Shaping a nanobody against Piso0_001636

The target is the Piso0_001636 protein of the yeast Pichia sorbitophila, possibly just one domain of it.

Target sequence: MQESNRFSGKLSKEQVMQNLTDYNAWSSVEEHEACIQGKPTVILTGIPPKKLVGSDQEKQLEWVVPLDIARGELDVGEINCWFSEIERISGHRPGRITLGTQNDDSTIVYYFVHDGIVKPQRN

Starting nanobody: QVQLVESGGGLVQPGGSLRLSCAASRSISNAYVMGWYRQAPGKERESVASHEIGSPPYYADSVKGRFTISRDNAKNTVYLQMNSLKPEDTAVYYCTTFLRGSSGASWGQGTQVTVSS

In silico complex, binder last:
Amino acid sequence: MQESNRFSGKLSKEQVMQNLTDYNAWSSVEEHEACIQGKPTVILTGIPPKKLVGSDQEKQLEWVVPLDIARGELDVGEINCWFSEIERISGHRPGRITLGTQNDDSTIVYYFVHDGIVKPQRN
Amino acid sequence: QVQLVESGGGLVQPGGSLRLSCAASRSISNAYVMGWYRQAPGKERESVASHEIGSPPYYADSVKGRFTISRDNAKNTVYLQMNSLKPEDTAVYYCTTFLRGSSGASWGQGTQVTVSS
Repeated sequence: MQESNRFSGKLSKEQVMQNLTDYNAWSSVEEHEACIQGKPTVILTGIPPKKLVGSDQEKQLEWVVPLDIARGELDVGEINCWFSEIERISGHRPGRITLGTQNDDSTIVYYFVHDGIVKPQRN
Repeated sequence: QVQLVESGGGLVQPGGSLRLSCAASRSISNAYVMGWYRQAPGKERESVASHEIGSPPYYADSVKGRFTISRDNAKNTVYLQMNSLKPEDTAVYYCTTFLRGSSGASWGQGTQVTVSS
């Protein structure tokens, strides 16, 4: 599937948007034009119907980066660019973003990425 | 499209206080983000305080404990309470909002704050 039916980043965002809206019942799912390291891309926003983790607030805005599973390894510089671009778009640098990755079987897997190069290990 | 108008800036002595107001031309009850930025002469514009729906307010390290962002939905107004002002707080302060359905944050024209030594 992935090799013969691989879609562009725009097509991946369409499948992630559909998954969030139709299968996960997120509200207010919107796309925003962005530019990461000189490359045009799309970043999504939406509001989950329930808290994603227990410490979240109700109706928390979530930023979702749609990714094709076939892309290469992510580095710290690119991750920081996503946070900086979100700040440019919204006026606020979020504490985390969500990666929406499309697998070979068209399922979408979601991962959190928290802001920061190194997380404190104080406990 | 929303119009933002800042007010409340002025000249103040070190240690003094000011409250900035940001009046919006339409409802901000559905704003995803409300925020304040500042730009001092010869410096890059920097975030001072912001509030994203469902998250705690953010404050820059240089203003934590001295500045407080708040809002009054009935008046369509965002506030920045600035206490214990220092000369390094001298800047033009800008209000921002990121409304649902917009292509990006809207910005006000700014209000000058001058903290004289």

Residues are numbered sequentially along each chain, without an antibody numbering scheme. The target's site includes strand residues Glu30, His32 and Trp63, a loop bearing Lys59, Gln60 and Leu61, and helical Glu87, Ile89 and Ser90, followed by Gly91 and His92. All structures and effects here come from computation, not experiment. Each mutant is built on the incumbent, the best design so far, and compared with it.

What does E52R/F98Q do? The binder's Glu52, in CDR2, lies against target Leu61 and His92 and hydrogen-bonds to Trp63, while its Phe98, in CDR3, rests on target His32, Trp63, Ile89 and Ser90. The mutant is expected to be a much weaker binder. It has no reliable pose, and neither edit can be singled out.

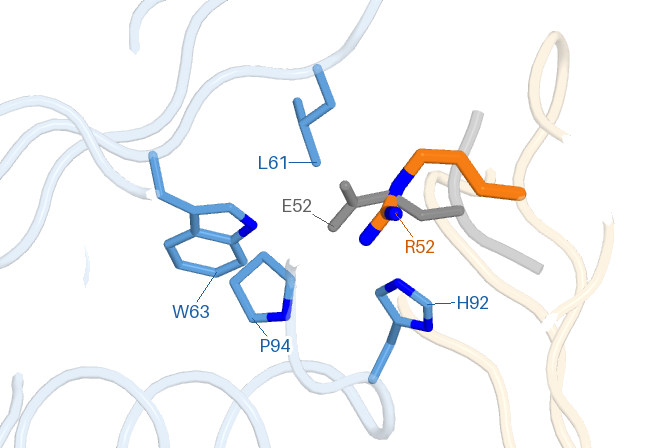
E52R laid onto the earlier design's pose, with the old side chain gray, the new one orange and target Leu61, Trp63, His92 and Pro94 blue. Dashes in these pictures mark polar contacts in a single prediction; the description keeps to bonds found in a majority of the models.

How does Y32I fare, replacing the CDR1 tyrosine that leans on target Leu61? The calculation strongly disfavors it. No dependable pose emerges, which suggests that a short, branched side chain cannot stand in for the broad ring.

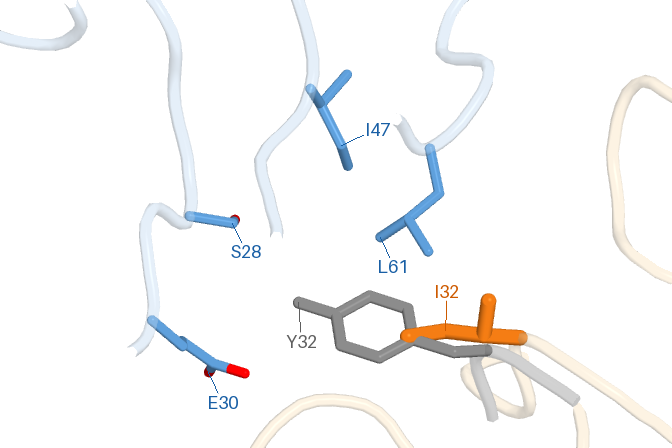
Y32I with target Ser28, Glu30, Ile47 and Leu61.

What about V33L/F98V? The binder's Val33, in CDR1, touches target Ser90 and His92, and its Phe98 covers the patch around Trp63. The pair is predicted to weaken binding greatly. The pose is uncertain, so crowding at position 33 and a gap at 98 are only possible explanations.

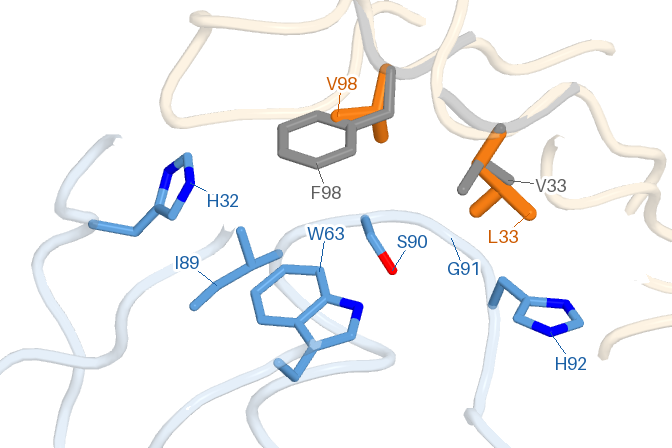
V33L/F98V laid onto the earlier design's pose, with target His32, Trp63, Ile89, Ser90 and His92.

What comes of S50N, at a CDR2 serine that touches and hydrogen-bonds to target His92? It is expected to hurt. Asn50 still touches the histidine but loses the bond, although the binder's Glu52 picks one up. A small hydroxyl side chain probably fits this spot better than an amide.

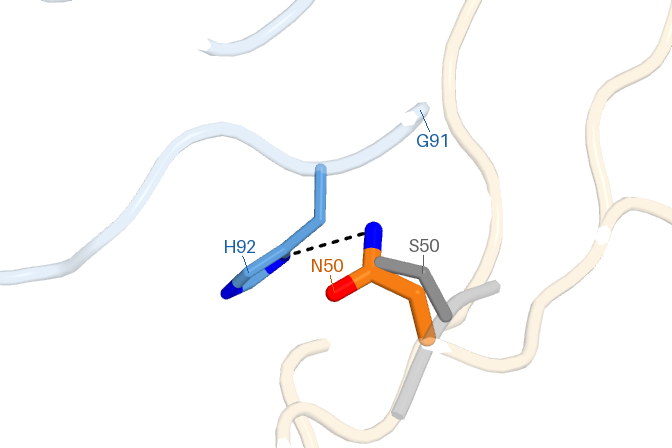
S50N with target Gly91 and His92.

And I53L? This CDR2 isoleucine sits against target Leu61 and pairs with it backbone to backbone. The mutant is expected to be a stronger binder and becomes the incumbent. Leu53 keeps the backbone bond and packs on target Ile47, while the binder's Tyr32 gains a hydrogen bond to target Glu30. Moving the branch away from the backbone may let the loop settle more comfortably.

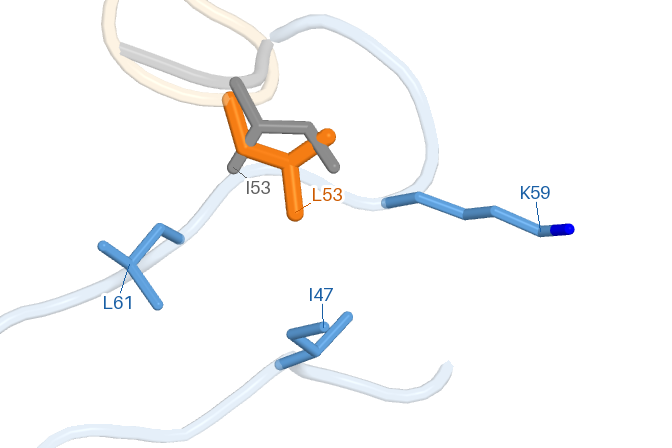
I53L with target Ile47, Lys59 and Leu61.

What does E52Q do to the binder glutamate that meets target Leu61, His92 and Trp63? The calculation favors the edit, and it is carried forward. Gln52 preserves those contacts and adds a hydrogen bond to the backbone of Leu61. The likely reason is that an amide has the same reach as glutamate but can also donate to a backbone carbonyl.

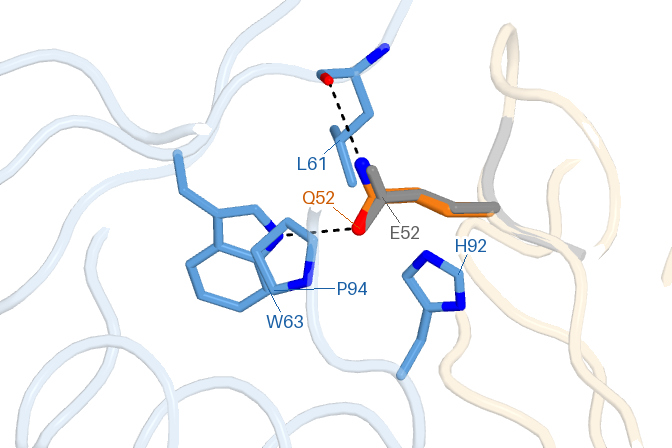
E52Q with target Leu61, Trp63, His92 and Pro94.

How does Y32R fare in place of the binder's ring on target Leu61? It is predicted to weaken binding sharply. Yet Arg32 still touches Leu61, hydrogen-bonds to target Thr45 and the Ser28 backbone, and forms a salt bridge with target Glu30, as does the binder's Arg100. These contacts do not explain the loss, though the missing aromatic face might.

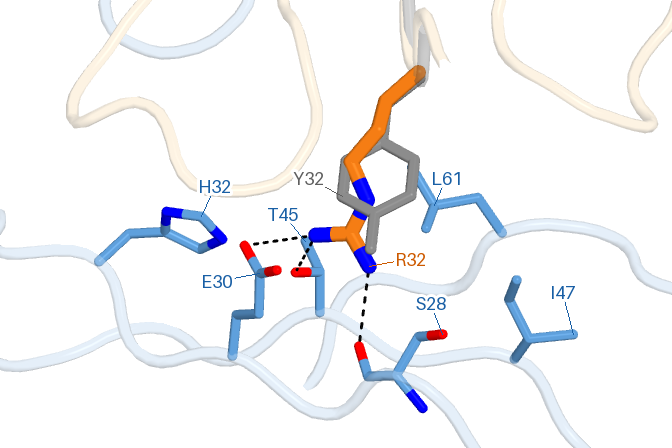
Y32R with target Ser28, Glu30, Thr45 and Leu61.

What about F98Y, adding a hydroxyl to the binder ring that lies on target His32, Trp63, Ile89 and Ser90? The calculation disfavors it heavily. Tyr98 keeps that packing and hydrogen-bonds to His32, while the binder's Arg100 engages target Ser28 and Glu30. The contacts offer no clear cause, but burying a hydroxyl here may cost more than its bond repays.

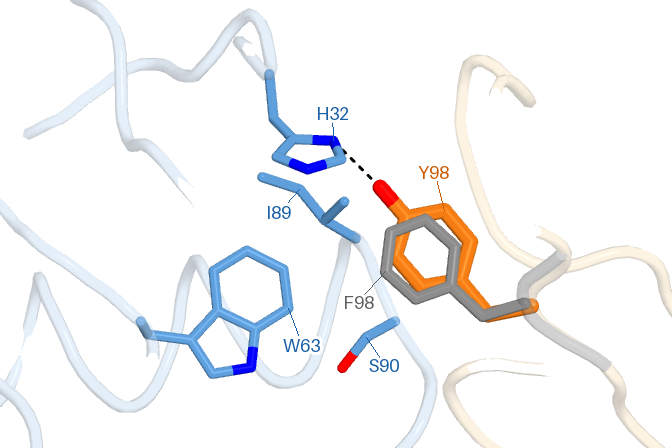
F98Y with target His32, Trp63, Ile89 and Ser90.

What happens with Y32E/S102N? The binder's Tyr32 rests on target Leu61, and its Ser102, in CDR3, only grazes target His32. This mutant is expected to be a far weaker binder, and no trustworthy pose is found. Losing the ring and placing an acid near target Glu30 could be responsible, but the edits are not tested separately.

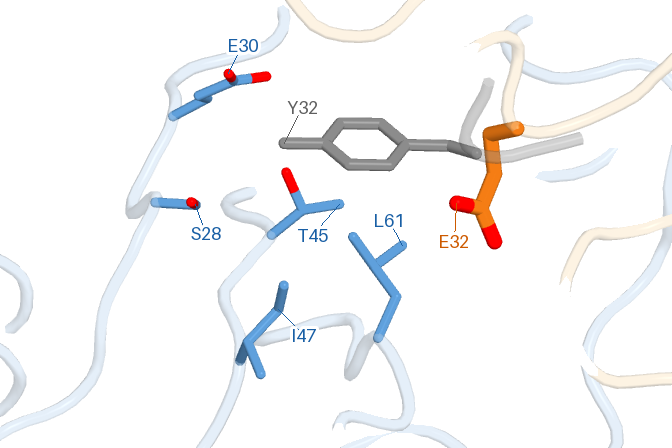
Y32E with target Ser28, Glu30, Thr45, Ile47 and Leu61.

And N30E/R100P? The binder's Asn30, in CDR1, has no lasting contact with the target, and its Arg100, in CDR3, brushes target Ser28 and Glu30. The pair is predicted to strengthen binding, and both edits join the incumbent. The binder's new Glu30 forms a salt bridge with target Lys59, on which Leu53 now packs too, while Pro100 hardly meets the target. The charge pairing may help, as may a stiffer CDR3, but the credit cannot be divided.

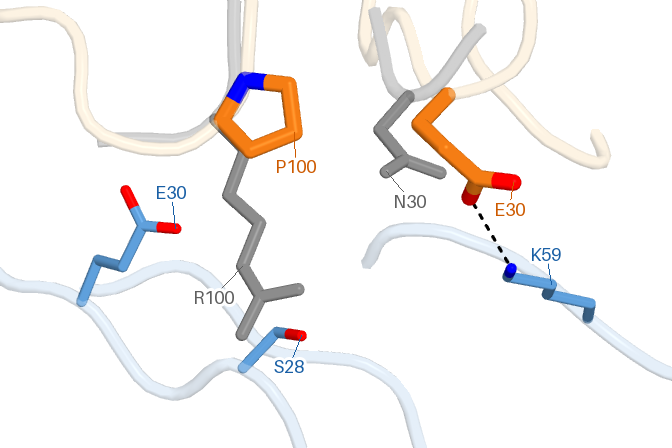
N30E/R100P with target Ser28, Glu30 and Lys59.

What does Q52I do? The binder's Gln52 touches target Leu61 and His92 and hydrogen-bonds to Trp63 and the Leu61 backbone. The edit is expected to hurt badly. Ile52 retains only the His92 contact, and the binder also loses Tyr32 packing on target Glu30, Val33 packing on Ser90 and the Ser50 bond to His92. A long side chain with a polar tip appears to hold its neighbors in place.

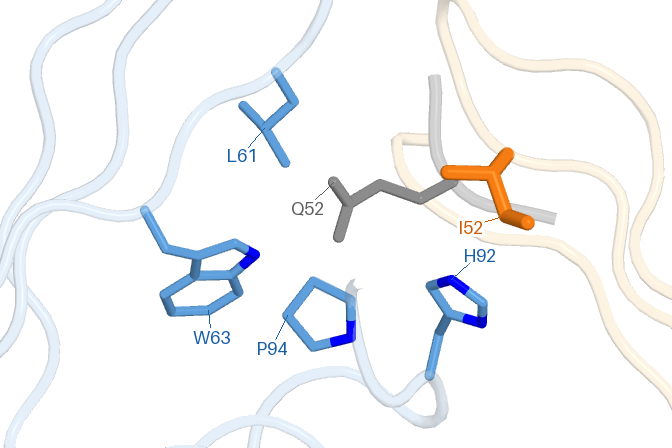
Q52I with target Leu61, Trp63, His92 and Pro94.

How does F98I/G101R fare? The binder's Phe98 spans target His32, Trp63, Ile89 and Ser90, and the backbone of its Gly101 hydrogen-bonds to target Glu30. A much weaker binder is expected. Arg101 keeps the backbone bond, but Ile98 reaches only Ser90. The binder's framework Tyr37 loses its bond to target Glu87, and its Ala105 lets go of Ile89 and Ser90. The missing ring is a plausible cause, though the arginine may contribute.

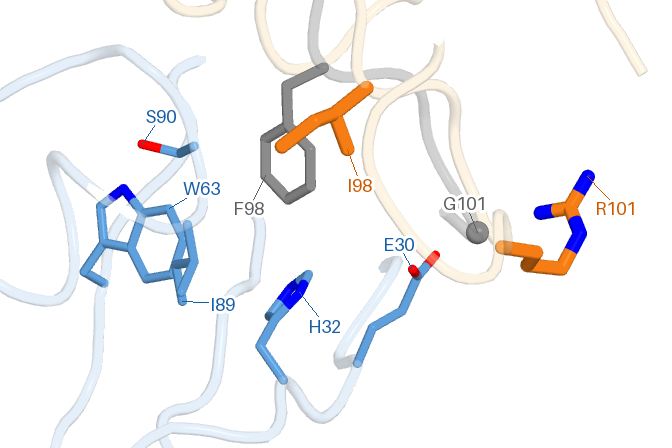
F98I/G101R with target Glu30, His32, Trp63, Ile89 and Ser90.

What of L53M, where the binder's leucine now lies along target Lys59 and Gln60 and bonds to the Leu61 backbone? Predicted binding is essentially unchanged, so leucine stays. Met53 keeps these contacts and also reaches target Ile47. The position seems to accept either hydrophobic side chain, neither of which branches next to the backbone.

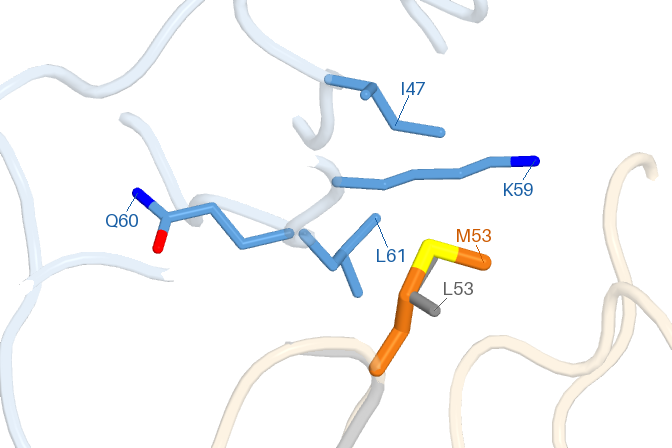
L53M with target Ile47, Lys59, Gln60 and Leu61.

What does Y32W bring, given that the binder's tyrosine packs on target Glu30 and Leu61 and hydrogen-bonds to the former? The calculation has no real preference, and tyrosine is retained. Trp32 gives up the bond but keeps the packing and extends it to target Thr45. Alongside the other edits here, this suggests that the ring matters more than the hydroxyl.

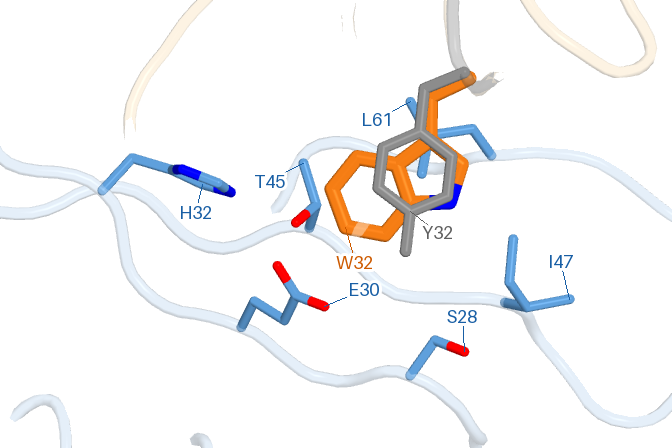
Y32W with target Glu30, Thr45 and Leu61.

And S50T, at the binder serine bonded to target His92? It is expected neither to help nor to hurt, leaving the incumbent in place. Thr50 keeps the packing and, unlike asparagine, the hydrogen bond, presumably because its hydroxyl sits where serine's does.

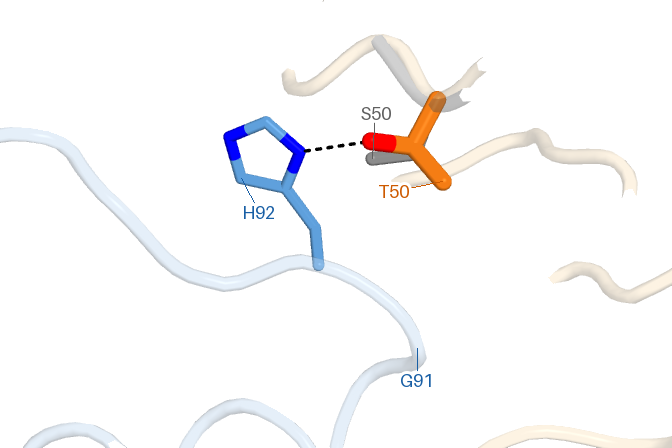
S50T with target Gly91 and His92.

What follows from H51Y, at a CDR2 histidine that scarcely touches target His92? Binding is predicted to stay about the same, and the edit is not adopted. Tyr51 is equally peripheral, which probably explains the indifference.

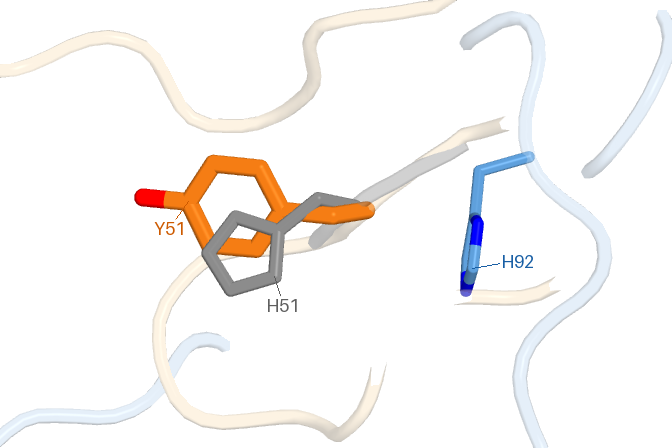
H51Y with target His92.

How does Q52S/G54Y fare? The binder's Gln52 links target Leu61, Trp63 and His92, while its Gly54 just skims target Gln57, Lys59 and Gln60. The pair is strongly disfavored by the calculation. Ser52 makes no stable contact. Tyr54 packs on Lys59, but the binder's Glu30 and Leu53 lose their hold on that lysine, and its Val33 leaves target Ser90. Serine is probably too short and tyrosine may displace its neighbors, but their shares are unknown.

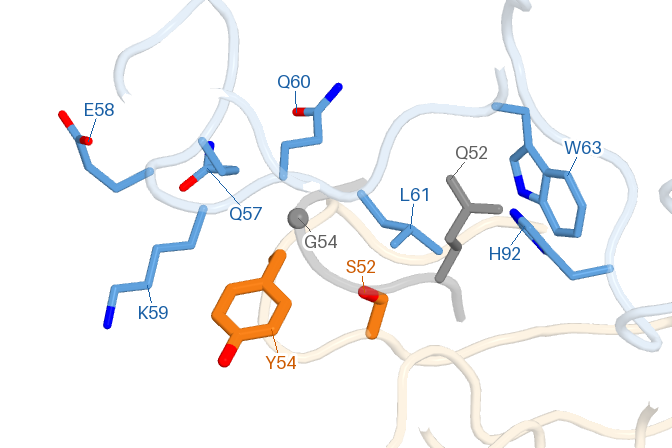
Q52S/G54Y with target Gln57, Lys59, Gln60, Leu61, Trp63 and His92.

The best design overall carries N30E/E52Q/I53L/R100P. It has a confidently modelled interface and is expected to be a much stronger binder than the starting nanobody.

Final sequence: QVQLVESGGGLVQPGGSLRLSCAASRSISEAYVMGWYRQAPGKERESVASHQLGSPPYYADSVKGRFTISRDNAKNTVYLQMNSLKPEDTAVYYCTTFLPGSSGASWGQGTQVTVSS

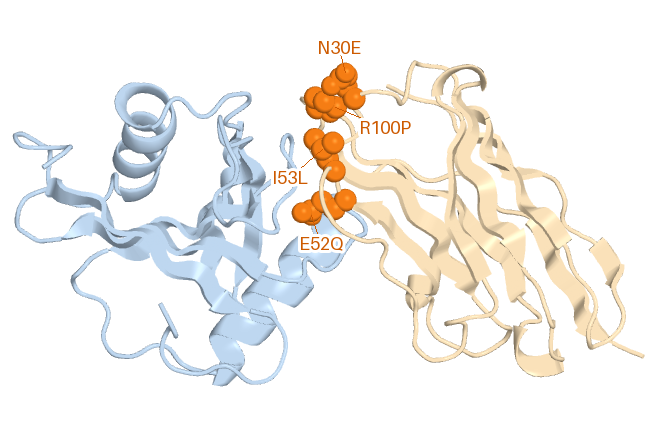
The final complex, with the target pale blue, the binder pale orange and side chains that differ from the start as orange spheres.

So what does this target want from a binder? The predictions favor phenylalanine at binder position 98, over target His32, Trp63, Ile89 and Ser90, and tyrosine or tryptophan at 32, against target Glu30 and Leu61. In CDR2 they favor serine or threonine at 50 for target His92, glutamine at 52 for Trp63 and the Leu61 backbone, and leucine or methionine at 53 along Lys59 and Gln60. Glutamate at binder position 30, facing target Lys59, is favored together with proline at 100. The binder's Val33, Tyr37, Gly101 and Ala105 supply further contacts, but none is varied alone.

The predictions argue against removing the ring at binder position 32, replacing Phe98 even with tyrosine, putting asparagine at 50, or using a short or nonpolar side chain at 52. They also warn against trusting new hydrogen bonds and salt bridges alone, since mutants that gain them can still be expected to bind far more weakly.